Q: How does a nanobody grip a patch of greasy and aromatic side chains while satisfying the charged groups among them? The target is a type II toxin-antitoxin system RelE/ParE family toxin from the Bacteroidota/Chlorobiota group.

Target: MKHVGVDQYWQRHDRLSPAIRKLVEHNFSVIKEYPNHPLLRLKKIDGIWSMRIGSRHRALAIEDGDTIIWFWIGTYRQYLKFIH

Starting nanobody: QVQLQESGGGLVQPGGSLRLSCAASGFTSSFKAMGWFRQAPGKEREFVAASSKDGGTTNYADSVKGRFTISTDNAKNTVYLQMNSLNSGDTAVYYCAARPGSSYSFSLEEFYIYWGQGTQVTVSS

Folding the sequences together gives this model.
Amino acid sequence: MKHVGVDQYWQRHDRLSPAIRKLVEHNFSVIKEYPNHPLLRLKKIDGIWSMRIGSRHRALAIEDGDTIIWFWIGTYRQYLKFIH
Amino acid sequence: QVQLQESGGGLVQPGGSLRLSCAASGFTSSFKAMGWFRQAPGKEREFVAASSKDGGTTNYADSVKGRFTISTDNAKNTVYLQMNSLNSGDTAVYYCAARPGSSYSFSLEEFYIYWGQGTQVTVSS
Repeated sequence: MKHVGVDQYWQRHDRLSPAIRKLVEHNFSVIKEYPNHPLLRLKKIDGIWSMRIGSRHRALAIEDGDTIIWFWIGTYRQYLKFIH
Repeated sequence: QVQLQESGGGLVQPGGSLRLSCAASGFTSSFKAMGWFRQAPGKEREFVAASSKDGGTTNYADSVKGRFTISTDNAKNTVYLQMNSLNSGDTAVYYCAARPGSSYSFSLEEFYIYWGQGTQVTVSS
């Protein structure tokens, strides 16, 4: 399973605090080795995956064949606007 | 990989009409909606209209309601924007975009993953 981020994902990612970016790095190392790890709290709604990043952030992705495309990262409050 | 190609832009007099088209290739089942955004010189890009892939849900910016109509041809992965009663405020580069999910606000630019290169629409007297 290949993971890629689109430009808008990286733009948002790079504006996160160093602490949150470290959590992102950790979670991606976990998902690449243990894709079903329960602490990732992966959910899929309307074809969109969400991954928990600490208590207050989420990252969003879609599947395209064997590739996971990460297109958004932000706060949980911003994520709620996406799903509601 | 998804590619979007716009067509139909041009120069038109006030009160005139144009029809924009956007054809998508490489589309995956994850993409549920397509939309149009526009950007005038010196302004931020703004939402114009979007439609679910099946045409069942549409949304319009208030500034274009009643004048613009979005439609889809799902078999061709194509979205159309019929623009009537054009005025100088409609002058902009128009971008086609595609997004996953169709159950949420279509105006949120951050959820559109793929973008066309844009087509210029100029309304001048």

A: It must bury nonpolar surface without stranding polar groups. All structures and effects here come from computational prediction, and none is confirmed by experiment. Numbering runs sequentially along each chain, not by an antibody scheme.

Q: In the binder's CDR1, Ser30 touches target Ile62 and hydrogen-bonds to the Glu63 backbone. What about glutamine in its place?

A: Predicted binding is unchanged, so serine stays. Glutamine keeps the hydrogen bond and rests against Glu63 instead of Ile62, perhaps an even trade.

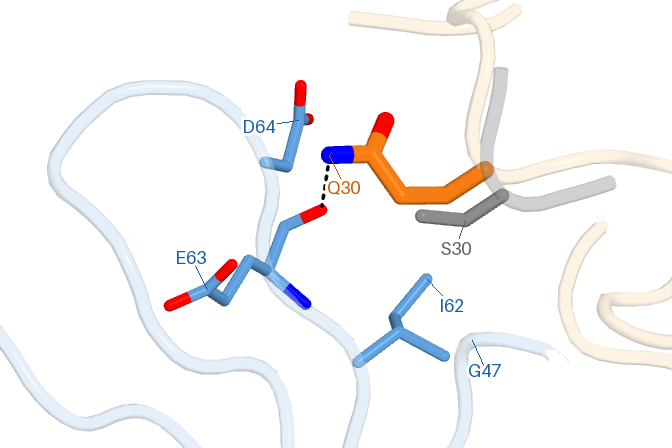
Glutamine (orange) in place of Ser30 (gray), with target Ile62 and Glu63 in blue. Each close-up shows one of several predicted models, with close polar atoms joined by dashes; a bond that most other predictions lack is treated as absent in the text.

Q: And asparagine in place of Tyr112, a CDR3 residue that only grazes target Gln8?

A: That is expected to hurt. The mutant cannot be placed reliably on the target, and so slight a contact does not explain why.

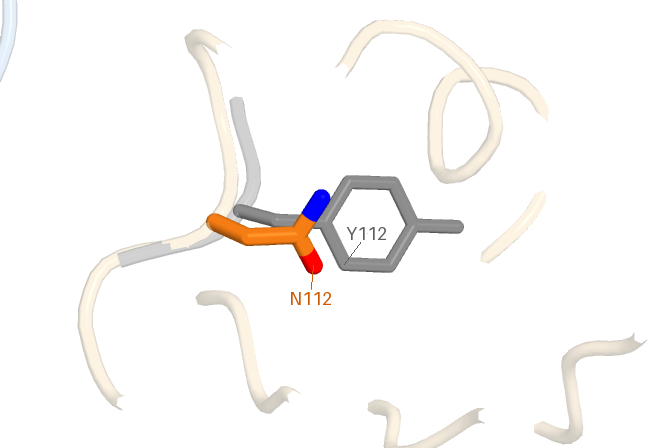
Asparagine in place of Tyr112.

Q: What about alanine in place of Ser103 and phenylalanine in place of Tyr104, both in CDR3? The serine brushes target Asp46, and the tyrosine lies against Phe82 and Ile83.

A: Predicted binding holds level, and neither is kept. Ala103 contacts Asp46, bonding through its own backbone, while Phe104 adds target Ile48 to the ring's partners. The two hydroxyls seem dispensable here.

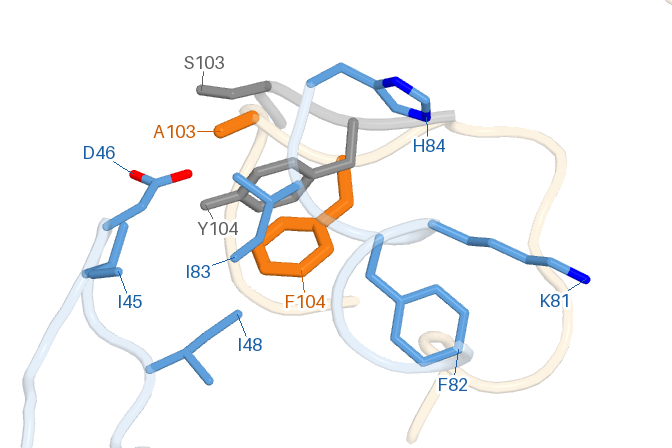
Alanine and phenylalanine in place of Ser103 and Tyr104, with target Asp46, Ile48, Phe82 and Ile83.

Q: CDR3's Phe111 sits against target Leu60, Phe71 and Phe82. What does aspartate do in its place?

A: Predicted binding is greatly reduced, with no dependable bound arrangement. This hydrophobic cluster probably needs the ring and cannot compensate a buried charge.

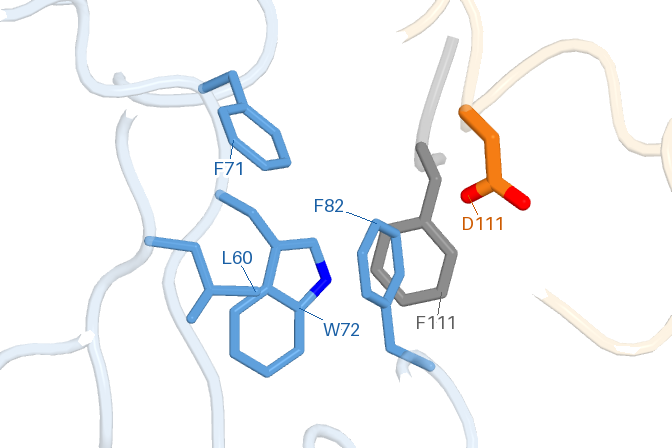
Aspartate in place of Phe111, with target Leu60, Phe71 and Phe82.

Q: And asparagine in place of Tyr104, the ring on target Phe82 and Ile83?

A: This mutant is expected to be a stronger binder and becomes the running best. Asn104 bonds backbone to backbone with target His84. Binder Ser103 and Ser105 gain hydrogen bonds to the target's backbone, while Ser30 and Ser102 lose their bonds. Removing the ring may let the loop settle along the target's C-terminal end.

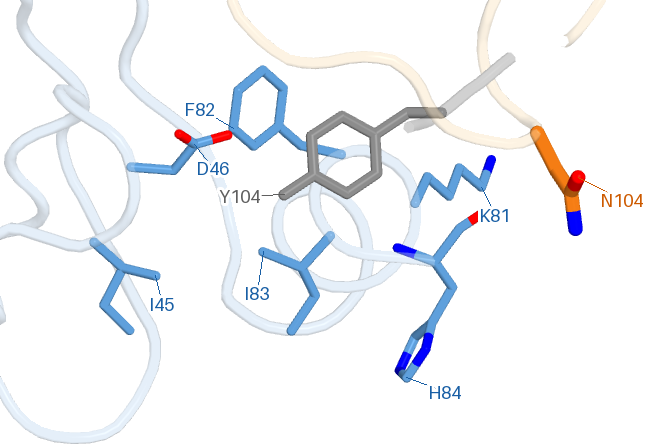
Asparagine in place of Tyr104, with target Phe82, Ile83 and His84.

Q: CDR1's Lys32 forms a salt bridge with target Asp46. What about leucine in its place?

A: Predicted binding is about the same, so lysine stays. Leucine makes no lasting contact, suggesting the bridge is worth little, as is common where water competes.

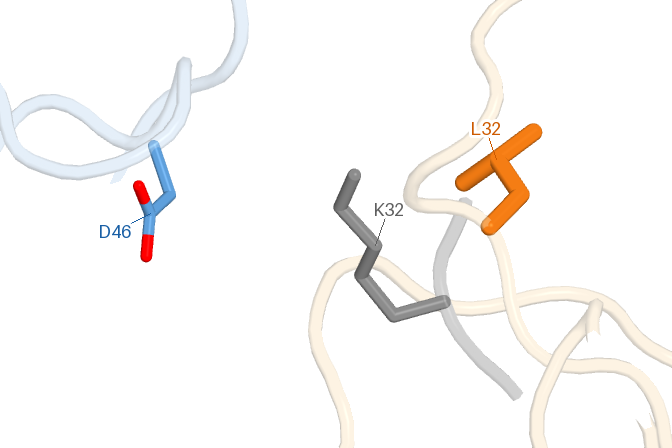
Leucine in place of Lys32, with target Asp46.

Q: What of glycine in place of Ser107 with valine in place of Ile113, in CDR3? The serine has no regular partner, and the isoleucine touches target Ile62 and Phe71.

A: Predicted binding is greatly improved, and both join the running best. Gly107 stays clear of the target, and Val113 keeps only Phe71. Binder Arg99 now lies on target Phe82 and bonds to its backbone, while Ser103 and Ser105 release Phe82 and Lys81. Flexibility and reduced bulk may reseat the loop, but neither mutation can be credited alone.

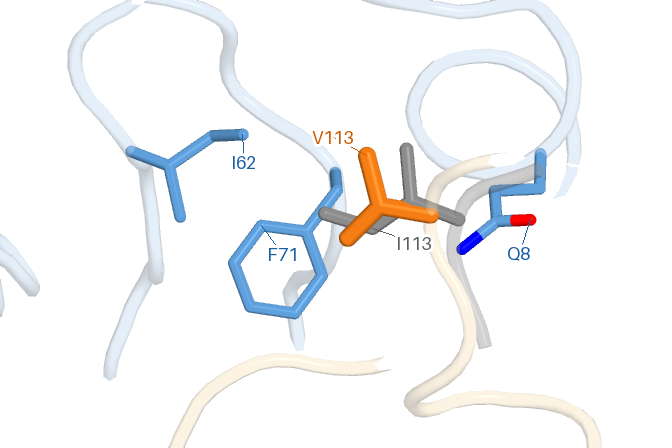
Valine in place of Ile113, with target Ile62 and Phe71.

Q: Binder Ser103 now hydrogen-bonds to the backbone of target His84. And aspartate in its place?

A: It is expected to hurt badly. Aspartate finds no stable partner, and binder Arg99 loses target Phe82. A carboxylate cannot donate a hydrogen bond as serine can, which may be the cause.

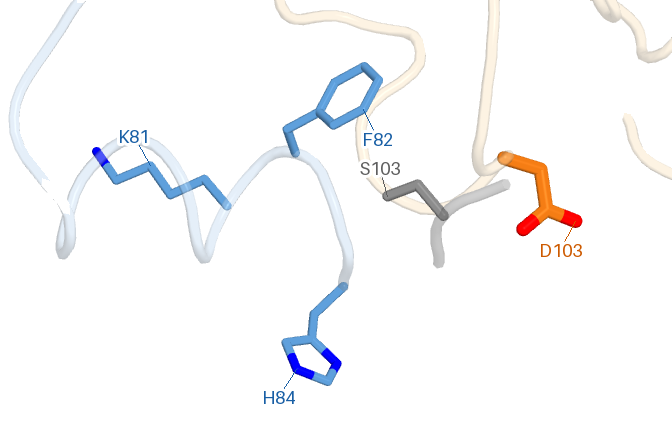
Aspartate in place of Ser103, with target Phe82 and His84.

Q: What about leucine in place of Ser30, now against target Gly47, plus tryptophan in place of CDR3's Arg99, which holds target Phe82?

A: The mutant is expected to be a far weaker binder, and its placement is uncertain. Either bulky group might crowd the interface, but their effects cannot be separated.

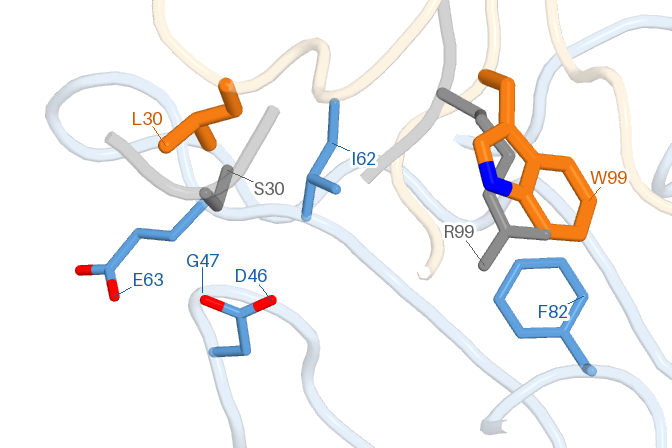
Leucine and tryptophan in place of Ser30 and Arg99, with target Gly47 and Phe82.

Q: And isoleucine in place of CDR1's Phe31, which leans on target Ile62?

A: Predicted binding is improved, making this the running best. Ile31 keeps that contact, and binder Ser30 and Val113 join it as Tyr114 withdraws. A smaller side chain may let those neighbors close in.

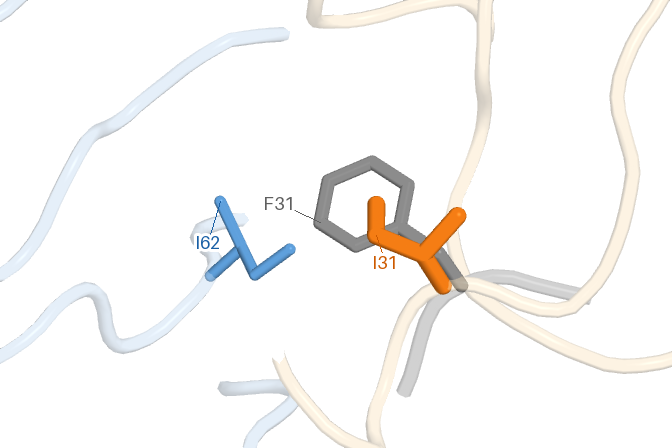
Isoleucine in place of Phe31, with target Ile62.

Q: Binder Ser30 now touches target Gly47 and Ile62. How does isoleucine fare in its place?

A: Predicted binding is sharply reduced. Both contacts persist, but binder Ile31 and Val113 lose Ile62, and Pro100 loses target Phe82. Branched bulk may wedge the surfaces apart, whereas the flexible glutamine tolerated earlier could turn aside.

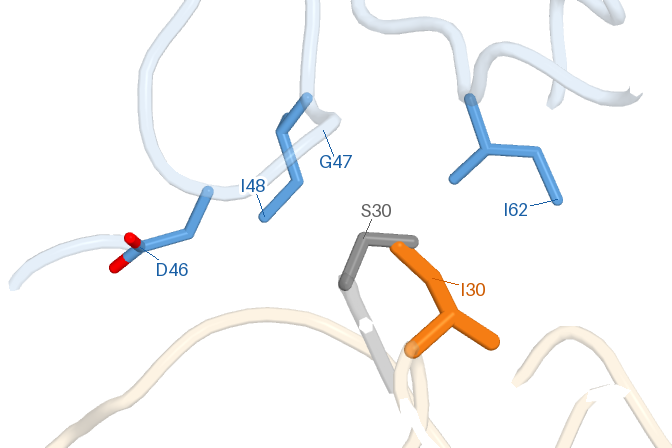
Isoleucine in place of Ser30, with target Gly47 and Ile62.

Q: What about arginine in place of CDR3's Gly101, which skims target Ile48 and Phe82?

A: This is expected to hurt greatly. Arginine gains a salt bridge to target Asp46 and backbone partners at Phe82 and Ile83, but binder Ser30, Ile31 and Arg99 lose packing. The new contacts probably displace a better fit.

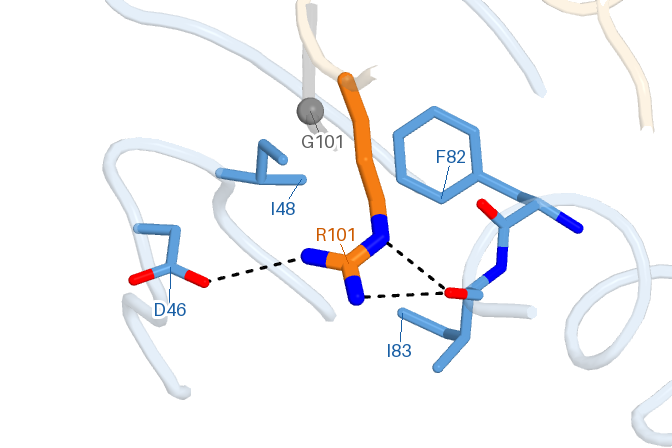
Arginine in place of Gly101, with target Asp46, Phe82 and Ile83.

Q: And valine in place of CDR1's Met34, which has no persistent target contact, with lysine in place of Asn104, which bonds to target His84?

A: Predicted binding is unchanged, and neither is adopted. Val34 stays off the target. Lys104 retains the backbone bond, which apparently does not require asparagine.

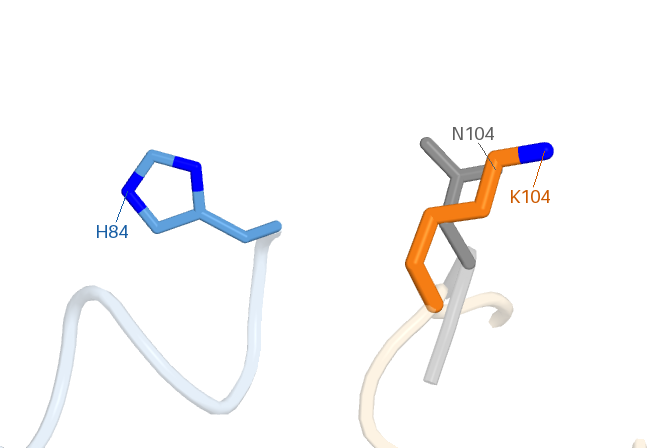
Lysine in place of Asn104, with target His84.

Q: What if valine in place of Met34 accompanies arginine in place of CDR2's Lys53, also without a regular target partner?

A: The pair is expected to make no real difference, probably because neither new residue engages the target. The running best stands.

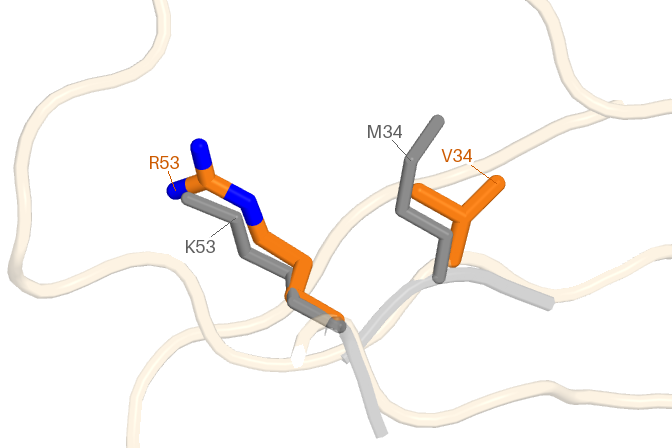
Valine and arginine in place of Met34 and Lys53.

Q: And arginine in place of Lys53 alone?

A: Predicted binding is again unchanged, so lysine remains. Arginine preserves the charge and gains no partner, which plausibly explains it.

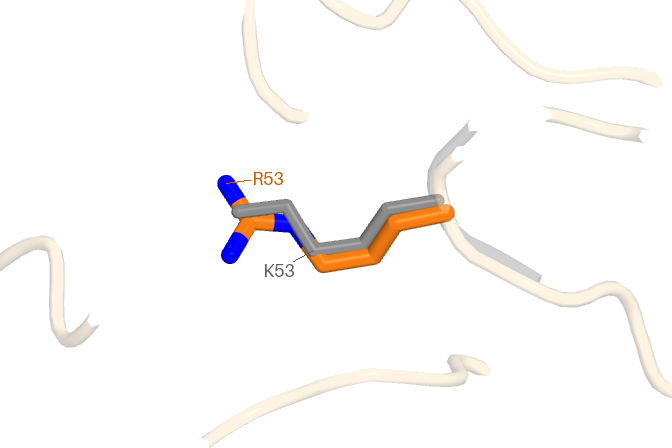
Arginine in place of Lys53.

Q: CDR3's Tyr114 hydrogen-bonds to target Asp64. What about phenylalanine in its place?

A: The mutant is expected to be a weaker binder. The ring meets target Ile62, but the Asp64 bond goes, as does binder Ser103's bond to target His84. The hydroxyl likely helps anchor the loop.

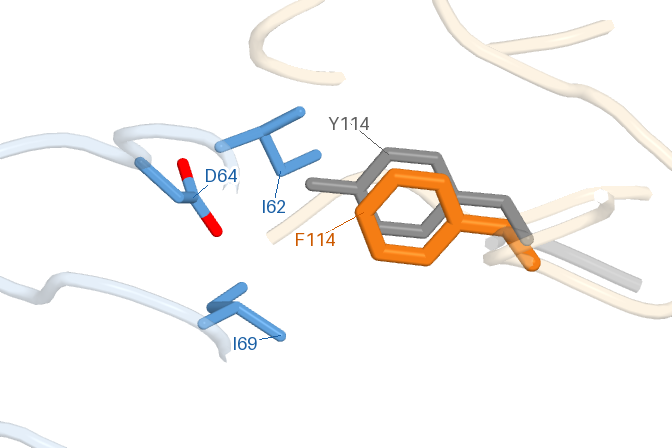
Phenylalanine in place of Tyr114, with target Ile62 and Asp64.

Q: Which design comes out best overall?

A: The one carrying Ile31, Asn104, Gly107 and Val113. It has a confidently modelled interface and is expected to be a far stronger binder than the starting nanobody.

Final nanobody: QVQLQESGGGLVQPGGSLRLSCAASGFTSSIKAMGWFRQAPGKEREFVAASSKDGGTTNYADSVKGRFTISTDNAKNTVYLQMNSLNSGDTAVYYCAARPGSSNSFGLEEFYVYWGQGTQVTVSS

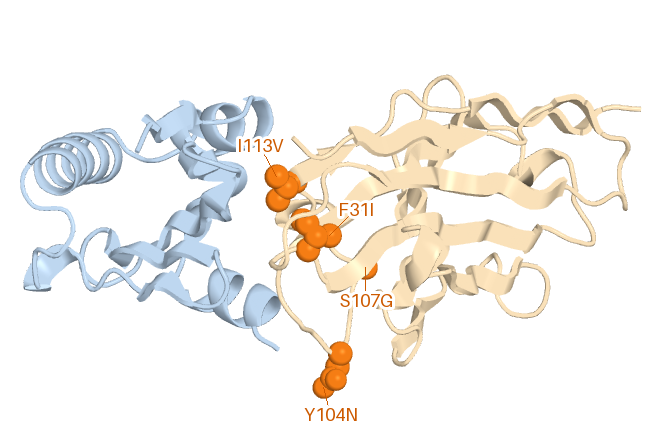
The final complex, target pale blue and binder pale orange, with mutated side chains as orange spheres.

Q: What does this target want from a binder?

A: The predictions favor a hydrophobic core from CDR3: aromatic Phe111 against target Leu60, Trp72 and Phe82, with compact Pro100 and Val113 on target Ile62 and Phe71. In CDR1 they favor small Ser30 and aliphatic Ile31 beside that same Ile62.

Around the core they favor matched polar groups: binder Glu110 with target Arg12, Tyr114 with target Asp64, and Arg99, Ser103 and a nonaromatic residue 104 along the target's C-terminal backbone. Gly107 and Val113 are supported only as a pair.

They disfavor aspartate at binder positions 103 and 111, asparagine at 112, branched bulk at 30, arginine at 101 and loss of the hydroxyl at 114. A side chain's extra contacts appear to be worth little if its neighbors lose theirs.